A helical minibinder against a bacterial HAD family hydrolase

The binder covers a surface of a bacterial HAD family hydrolase where loops and short helices bring proline, leucine and methionine side chains together with charged and polar groups. All structures and binding effects described here come from computation, and none from experiment.

Target sequence: MNPLSDIRAVCFDWGGTLMSEEGPPDISMGLWPTVHAISGAAECLARLANRVPLAIATNASVSRRPMIELALQRVGFATYFSEIFCFTDLGYRKSQPEFWHAVGSGLGLQPQQIAMIGDSFEQDAFYPRRFGIQGVWFNPAGAQAPSPHSGIPQVADLSVFASWVLEAI

Starting binder: DREDRALRELADLLLEFLERLAKSPGSRPSRRALRKLDALLENAFDNDDPDEIARIIERIERRDRRDDRHSDSHRY

The predicted pose of the binder on its target:
């Protein structure tokens, strides 16, 4: 039913989860002429605000942290996040345990206390779960899981994820 | 700290600039111009240099003003 338990913080993938990636990939999203929130993202963040710490966890390789902040500010999301964990700061991706060690240290939490959601099956759910993070695959299109027997939880709607987190605090 | 404050100030100025450009689609920078801006910002972030940040803002504003030069008149 609800796969989450004992959640003390939530990490969100950035592109494809909170904000649309429809734009020039060689330019920082914060400089795109237009930027767009993903459907359901604003409501999810508002529901979780002030209930647990929220952070960004992203593999974005073009955007430095200030440009990620600018993009988030342009859609009204910047003040929700107490931390931004990004490849351009850390030099590691979400498929590497060093990334999640940095996340745990930055949040002051054990991996099992951290939920993660994002639209990449491997980067946001499969690999984080191997490192003890409670990863959830955001799958609004209903794509087939690359590893259907992995038991990786998924949601098509960020509102379901928000409910899972709130019941698991 | 001064570095984080300078970066926040740059972000606020860029936000105002980009919102103004969004309201005026005919004066939007080209993709090539945005790539150049992005590269300049990356260099400024690497050097943590508030003066470089200010120079970037002026270059953005100078490009924004180019559309207005055609109305110039000579005064003697």
């Amino acid at each position: 039913m609800n796969p989450l338990s004992d959640i003390r913080a939530v990490c969100f993938d950035w592109g494809g989860t909170l904000m649309s990636e429809e734009g020039p990939p060689d330019i920082s999203m914060g400089l795109w002429p237009t930027v767009h929130a993903i459907s359901g993202a604003a409501e999810c963040l508002a529901r979780l605000a002030n209930r647990v710490p929220l952070a960004i966890a992203t593999n974005a390789s073009v955007s430095r942290r200030p440009m990620i902040e600018l993009a988030l500010q342009r859609v009204g999301f910047a003040t929700y996040f107490s931390e931004i964990f990004c490849f351009t700061d850390l030099g590691y991706r979400k498929s590497q345990p060093e990334f999640w060690h940095a996340v745990g240290s930055g949040l002051g939490l054990q991996p099992q206390q951290i939920a993660m959601i994002g639209d990449s099956f491997e980067q946001d759910a499969f690999y984080p779960r191997r490192f003890g993070i409670q990863g959830v695959w955001f799958n609004p299109a209903g794509a087939q899981a690359p590893s259907p027997h992995s038991g990786i939880p998924q949601v098509a709607d960020l509102s379901v994820f928000a409910s899972w987190v709130l019941e698991a605090i | 700290d001064r570095e984080d404050r300078a970066l926040r100030e740059l972000a606020d100025l860029l936000l105002e600039f980009l919102e103004r450009l969004a309201k005026s689609p005919g004066s939007r920078p080209s993709r090539r111009a945005l790539r150049k801006l992005d590269a300049l910002l990356e260099n400024a972030f690497d050097n943590d240099d508030p003066d470089e940040i200010a120079r970037i803002i002026e270059r953005i504003e100078r490009r924004d003003r180019r559309d207005d030069r055609h109305s110039d008149s000579h005064r003697y």

The binder's first helix lies along target Pro66, Leu70, Gln73 and Arg74. Its second runs from the target loop containing Asp26, Ile27 and Ser28, past Leu31, to Met67 and Arg64. Each candidate is built on, and compared with, the current lead, meaning the best design so far. Substitutions are always in the binder.

1. With leucine in place of Phe45, the complex is predicted to be more loosely bound. In the second helix, the phenylalanine ring rests against target Arg64, Pro66 and Met67. The candidate has no reliable pose, but a smaller, branched side chain plausibly covers this patch less well than a flat ring.

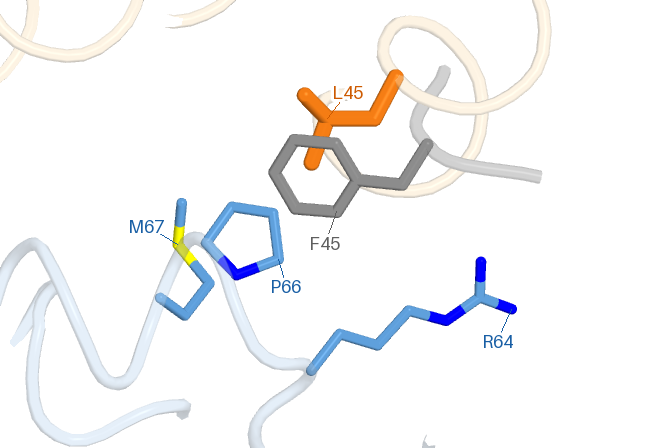
Leucine in place of Phe45 beside target Arg64, Pro66 and Met67, with the old side chain gray, the new one orange and target residues blue. These views use one predicted model apiece and draw its polar contacts as dashes; the description keeps to bonds found in a majority of the models.

2. Here histidine in place of Asp38 sharply lowers predicted binding. The aspartate, midway along the second helix, hydrogen-bonds to the side chain and backbone of target Ser28 and touches Leu31. The candidate cannot be placed with confidence, though a bulkier ring seems unlikely to reproduce that bonding geometry.

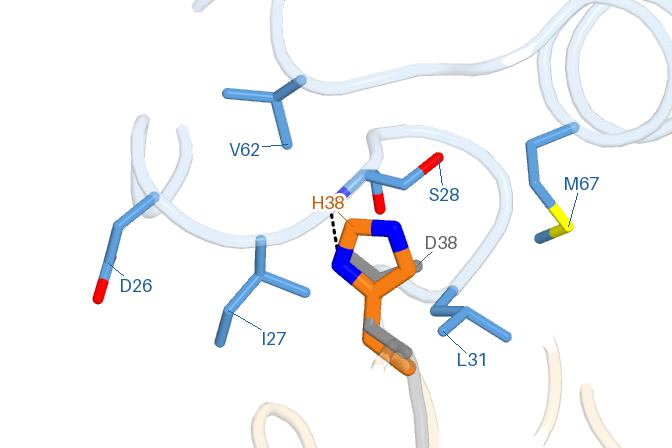
Histidine in place of Asp38, near target Ser28, Leu31 and Val62.

3. For valine in place of Leu34 together with tyrosine in place of Asp38, the computed verdict is a large loss. Leu34, a turn before the aspartate, lies against target Ile27 and Pro33. Valine has less reach, and tyrosine is far larger than the carboxylate-bearing side chain it replaces. No dependable pose emerges, and the two effects cannot be separated.

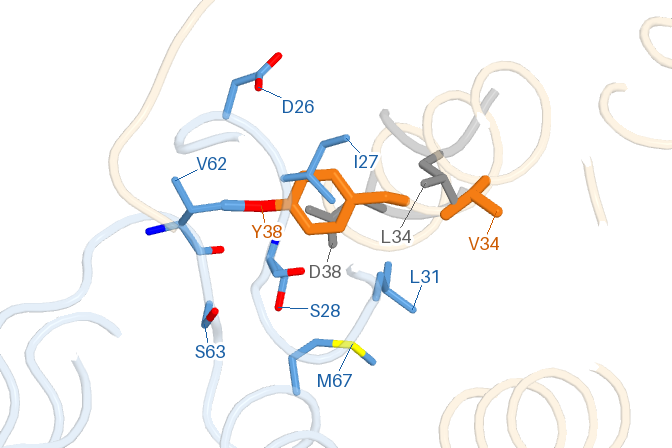
Valine in place of Leu34 and tyrosine in place of Asp38, with target Ile27, Ser28 and Leu31.

4. Asparagine in place of Asp38 yields a binder expected to grip the target less firmly. Asparagine nearly matches aspartate in shape, but it is neutral and exchanges an acceptor oxygen for a donor group. The pose is uncertain, yet the result suggests that target Ser28 favors the carboxylate itself as well as its size.

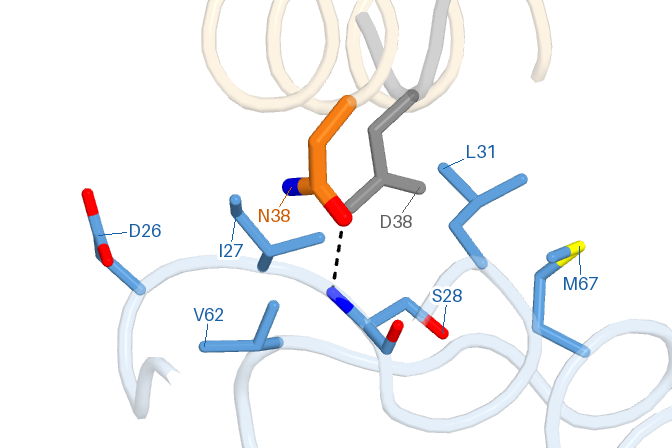
Asparagine in place of Asp38, beside target Ile27, Ser28 and Leu31.

5. For predicted binding, leucine in place of Ala22 with valine in place of Phe45 is very harmful. Ala22, in the first helix, has no consistent contact with the target, whereas Phe45 spans target Arg64, Pro66 and Met67. Losing the ring would fit the result of candidate 1, but the binding mode is unresolved and the added leucine may also contribute.

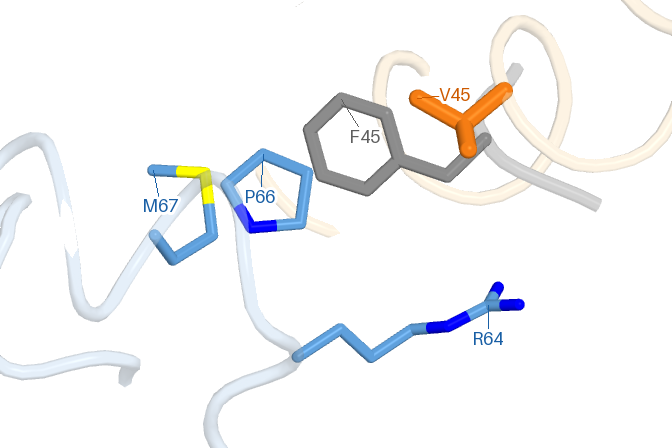
Valine in place of Phe45, facing target Arg64, Pro66 and Met67.

6. For phenylalanine in place of Ala11, the model expects binding to rise. The alanine, in the first helix, only grazes target Leu70, whereas the ring reaches across Glu69, Leu70 and Gln73, probably burying surface that was left uncovered. Elsewhere, binder Glu42 gains a salt bridge to target Arg64, and binder Leu34 loses contact with Ile27. This candidate becomes the current lead, and Phe11 is carried forward.

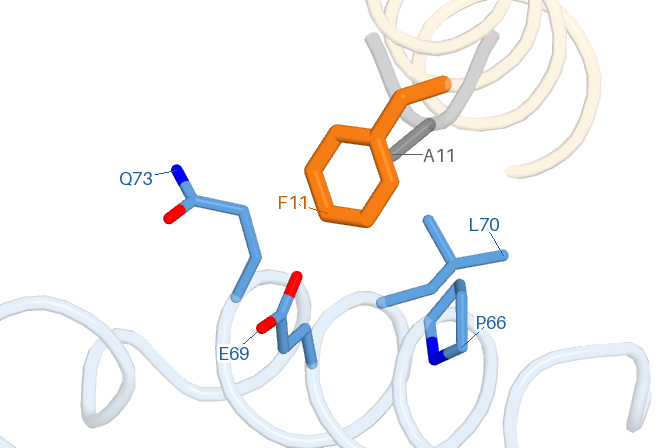
Phenylalanine in place of Ala11, with target Glu69, Leu70 and Gln73.

7. With histidine in place of Asp38, now alongside Phe11, the modelled complex seems more loosely bound. The histidine sits against target Ser28, Leu31 and Val62, but the hydrogen bonds to Ser28 are gone. Binder Phe11 also trades contact with Gln73 for Pro66, and binder Leu34 regains Ile27. The added packing apparently does not repay the lost polar anchor.

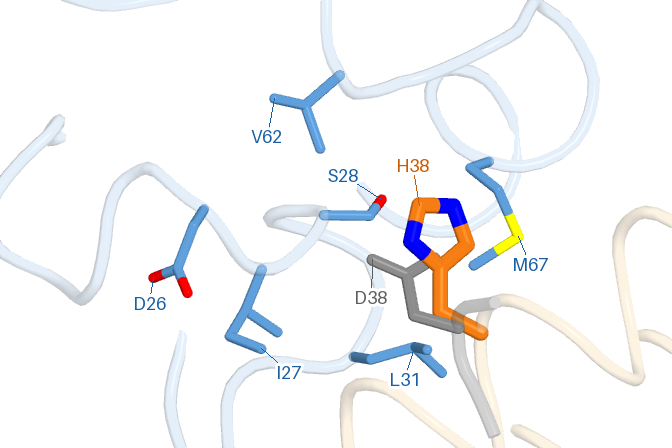
Histidine in place of Asp38, among target Ser28, Leu31 and Val62.

8. Here alanine in place of Leu18 with histidine in place of Asp38 greatly lowers predicted binding. Leu18, in the first helix, touches target Leu31, Leu70 and Arg74, of which alanine keeps only Arg74. The histidine hydrogen-bonds to the Val62 backbone instead of Ser28. The drop exceeds that for histidine alone, so trimming Leu18 appears costly in this setting, perhaps because both substitutions alter the packing around Leu31.

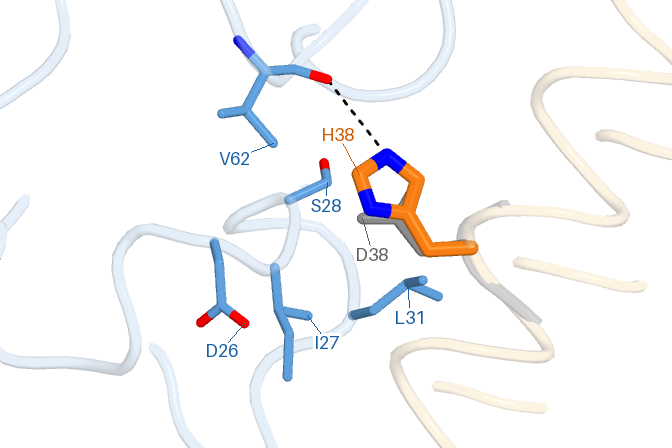
Histidine in place of Asp38, with target Ile27, Ser28, Leu31 and Val62.

9. For lysine in place of Phe11, the computed verdict is about neutral. The ring's packing on target Glu69, Leu70 and Gln73 gives way to a salt bridge with Glu69, while binder Leu7 picks up Pro66 and binder Leu15 picks up Arg74. Charge pairing seems able to stand in for aromatic packing here. The current lead keeps Phe11.

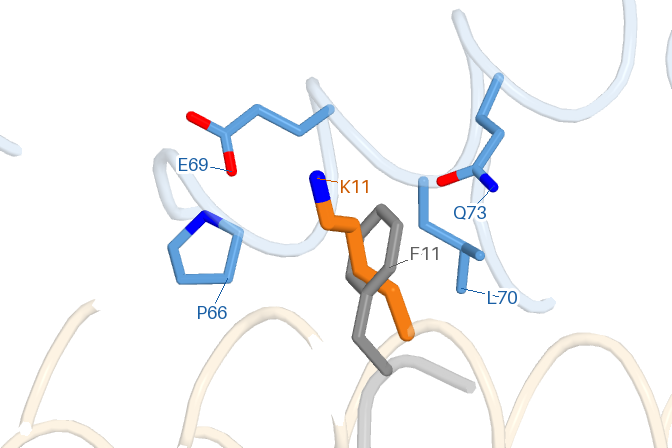
Lysine in place of Phe11, near target Glu69, Leu70 and Gln73.

10. Leucine in place of Glu42 with asparagine in place of Phe45 yields a binder predicted to grip far less firmly. In the current lead, both residues meet target Arg64, the glutamate through a salt bridge and the ring through packing that extends to Pro66 and Met67. The pair removes both charge and ring from this end of the interface. With no trustworthy pose, the share of each is unknown.

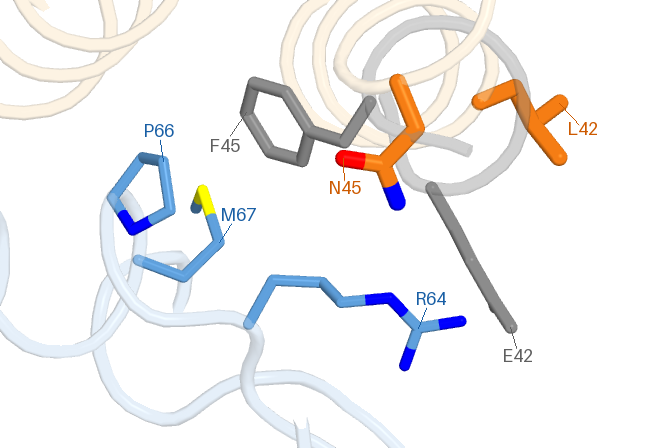
Leucine in place of Glu42 and asparagine in place of Phe45, overlaid on the earlier design's pose beside target Arg64, Pro66 and Met67.

11. For modelled binding, tyrosine in place of Leu34 with leucine in place of Glu42 is strongly detrimental. Tyrosine still touches target Pro33, and the new leucine still touches Arg64, although it cannot form the salt bridge. Such modest changes in contact do not explain so large a drop, and neither substitution is tested alone.

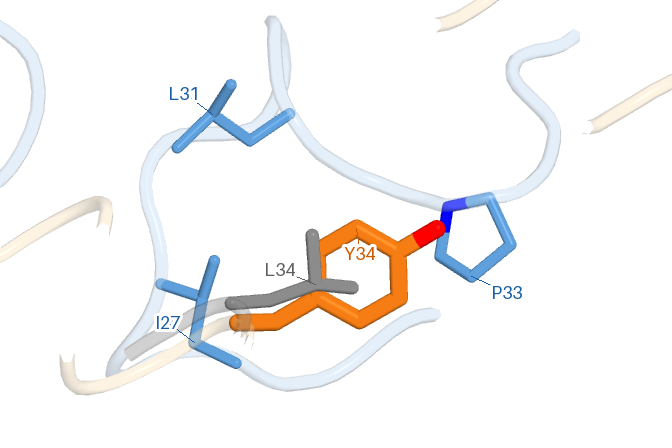
Tyrosine in place of Leu34, with target Ile27, Leu31 and Pro33.

12. For valine in place of Arg31 with tryptophan in place of Glu42, the model expects binding roughly to hold. Arg31, early in the second helix, lies against target Pro24 and pairs with Asp26, whereas valine merely brushes Ile27. Tryptophan rests on Arg64 without the glutamate's charge pairing. Either these salt bridges are dispensable or the broad indole ring offsets their loss. Neither substitution is retained.

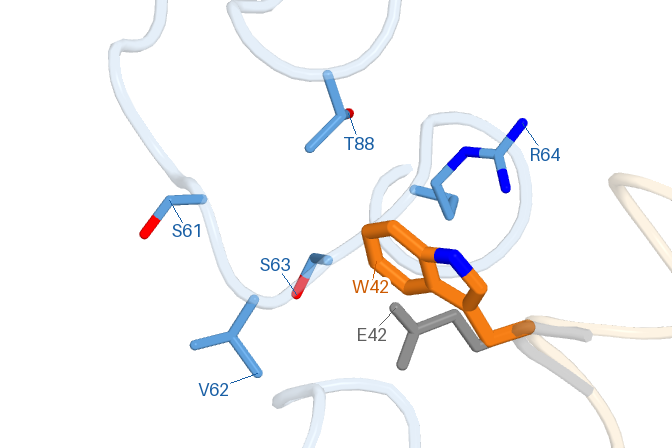
Tryptophan in place of Glu42, near target Val62, Ser63 and Arg64.

13. With alanine in place of Leu18 and leucine in place of Phe45, the predicted complex seems much more loosely bound. Each helix gives up hydrophobic bulk, the first at target Leu31, Leu70 and Arg74 and the second at Arg64, Pro66 and Met67. No convincing pose is found. Leucine at position 45 is already unfavorable in the starting design, so the loss cannot be assigned simply to the alanine.

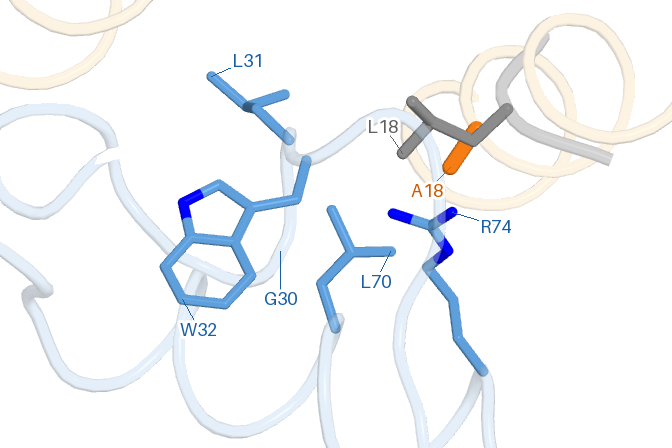
Alanine in place of Leu18, with target Leu31, Leu70 and Arg74.

14. Here valine in place of Phe11 with asparagine in place of Arg35 lowers computed binding steeply. Valine offers neither the ring's reach over target Glu69, Leu70 and Gln73 nor the charge of lysine. Asparagine cannot preserve the salt bridge from Arg35, which lies along target Asp26 and Ile27. Either change could matter, and the candidate's placement is too uncertain to say which.

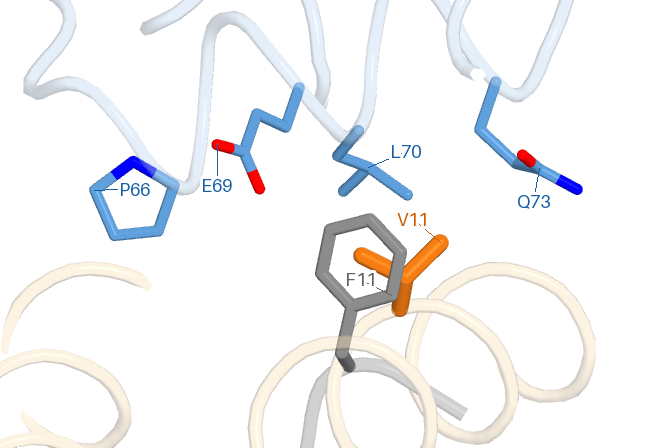
Valine in place of Phe11, facing target Glu69, Leu70 and Gln73.

15. For isoleucine in place of Leu14, the predicted verdict is a loss. Both isomers contact target Leu70 from the first helix, but neighboring contacts shift: binder Phe11 exchanges Gln73 for Pro66, and binder Leu34 leaves Pro33. Branching closer to the backbone may change how the helix seats, although the contacts give no clear cause.

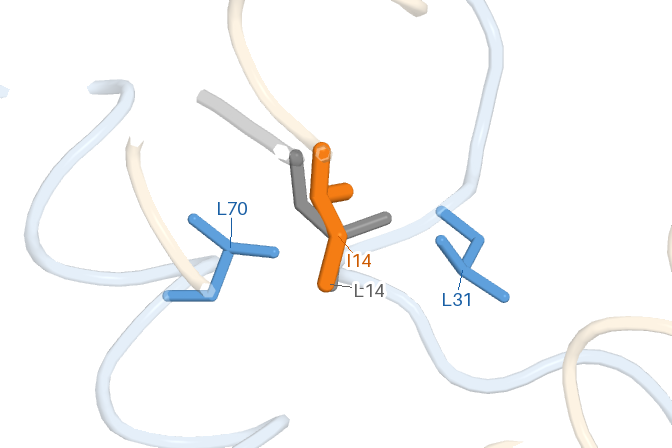
Isoleucine in place of Leu14, beside target Leu31 and Leu70.

16. Alanine in place of Leu18 with asparagine in place of Glu42 yields a binder expected to grip more firmly. Alanine retains only target Arg74, and asparagine touches Arg64 without a salt bridge. Around them, binder Phe17 gains target Leu31, binder Leu21 gains Pro33 and binder Asp38 gains Ile27, while binder Leu41 loses Leu31. The smaller residue may let the first helix settle closer when Asp38 and Phe45 are intact, unlike in candidates 8 and 13. The gain belongs to the pair, and both substitutions are kept.

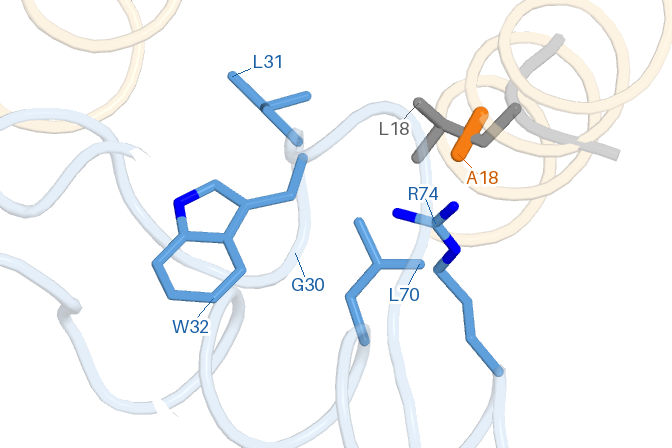
Alanine in place of Leu18, near target Leu31, Leu70 and Arg74.

Candidate 16, carrying Phe11, Ala18 and Asn42, is the best design overall. It is predicted to bind far better than the starting binder, and its interface is modelled with confidence.

Final binder: DREDRALRELFDLLLEFAERLAKSPGSRPSRRALRKLDALLNNAFDNDDPDEIARIIERIERRDRRDDRHSDSHRY

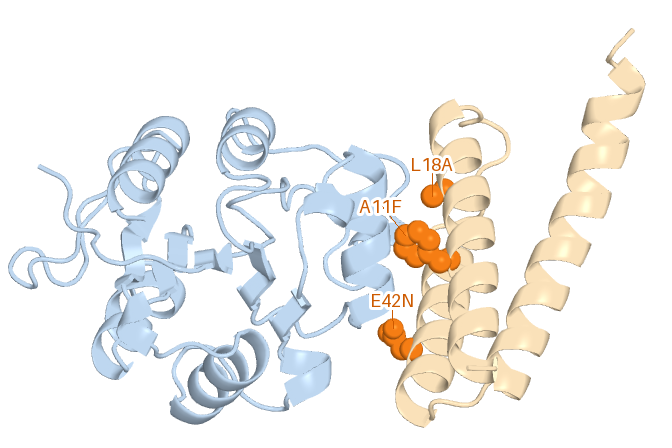
The final complex, with the target pale blue, the binder pale orange and the side chains that differ from the start shown as orange spheres.

For this target, the predictions favor a binder that keeps aspartate at position 38 to hydrogen-bond with target Ser28, and phenylalanine at 45 to cover target Arg64, Pro66 and Met67. Position 11 benefits from a long side chain, either phenylalanine across target Glu69, Leu70 and Gln73 or lysine paired with Glu69. Leucine is preferred to isoleucine at 14, against target Leu70. Alanine at 18 and asparagine at 42 are favored together, with binder Phe17 and Leu21 reaching target Leu31 and Pro33.

Salt bridges from binder Arg31 and Arg35 to target Asp26, and from binder Asp46 to target Arg64, flank this core, although their individual worth is untested and neither Arg31 nor a charge at 42 appears essential. The predictions advise against replacing Asp38, even with asparagine, and against shrinking Phe45, especially if Leu18 is trimmed at the same time. Replacing Leu34 or Arg35, or putting leucine at 42, also calls for caution, though the evidence there comes only from paired substitutions.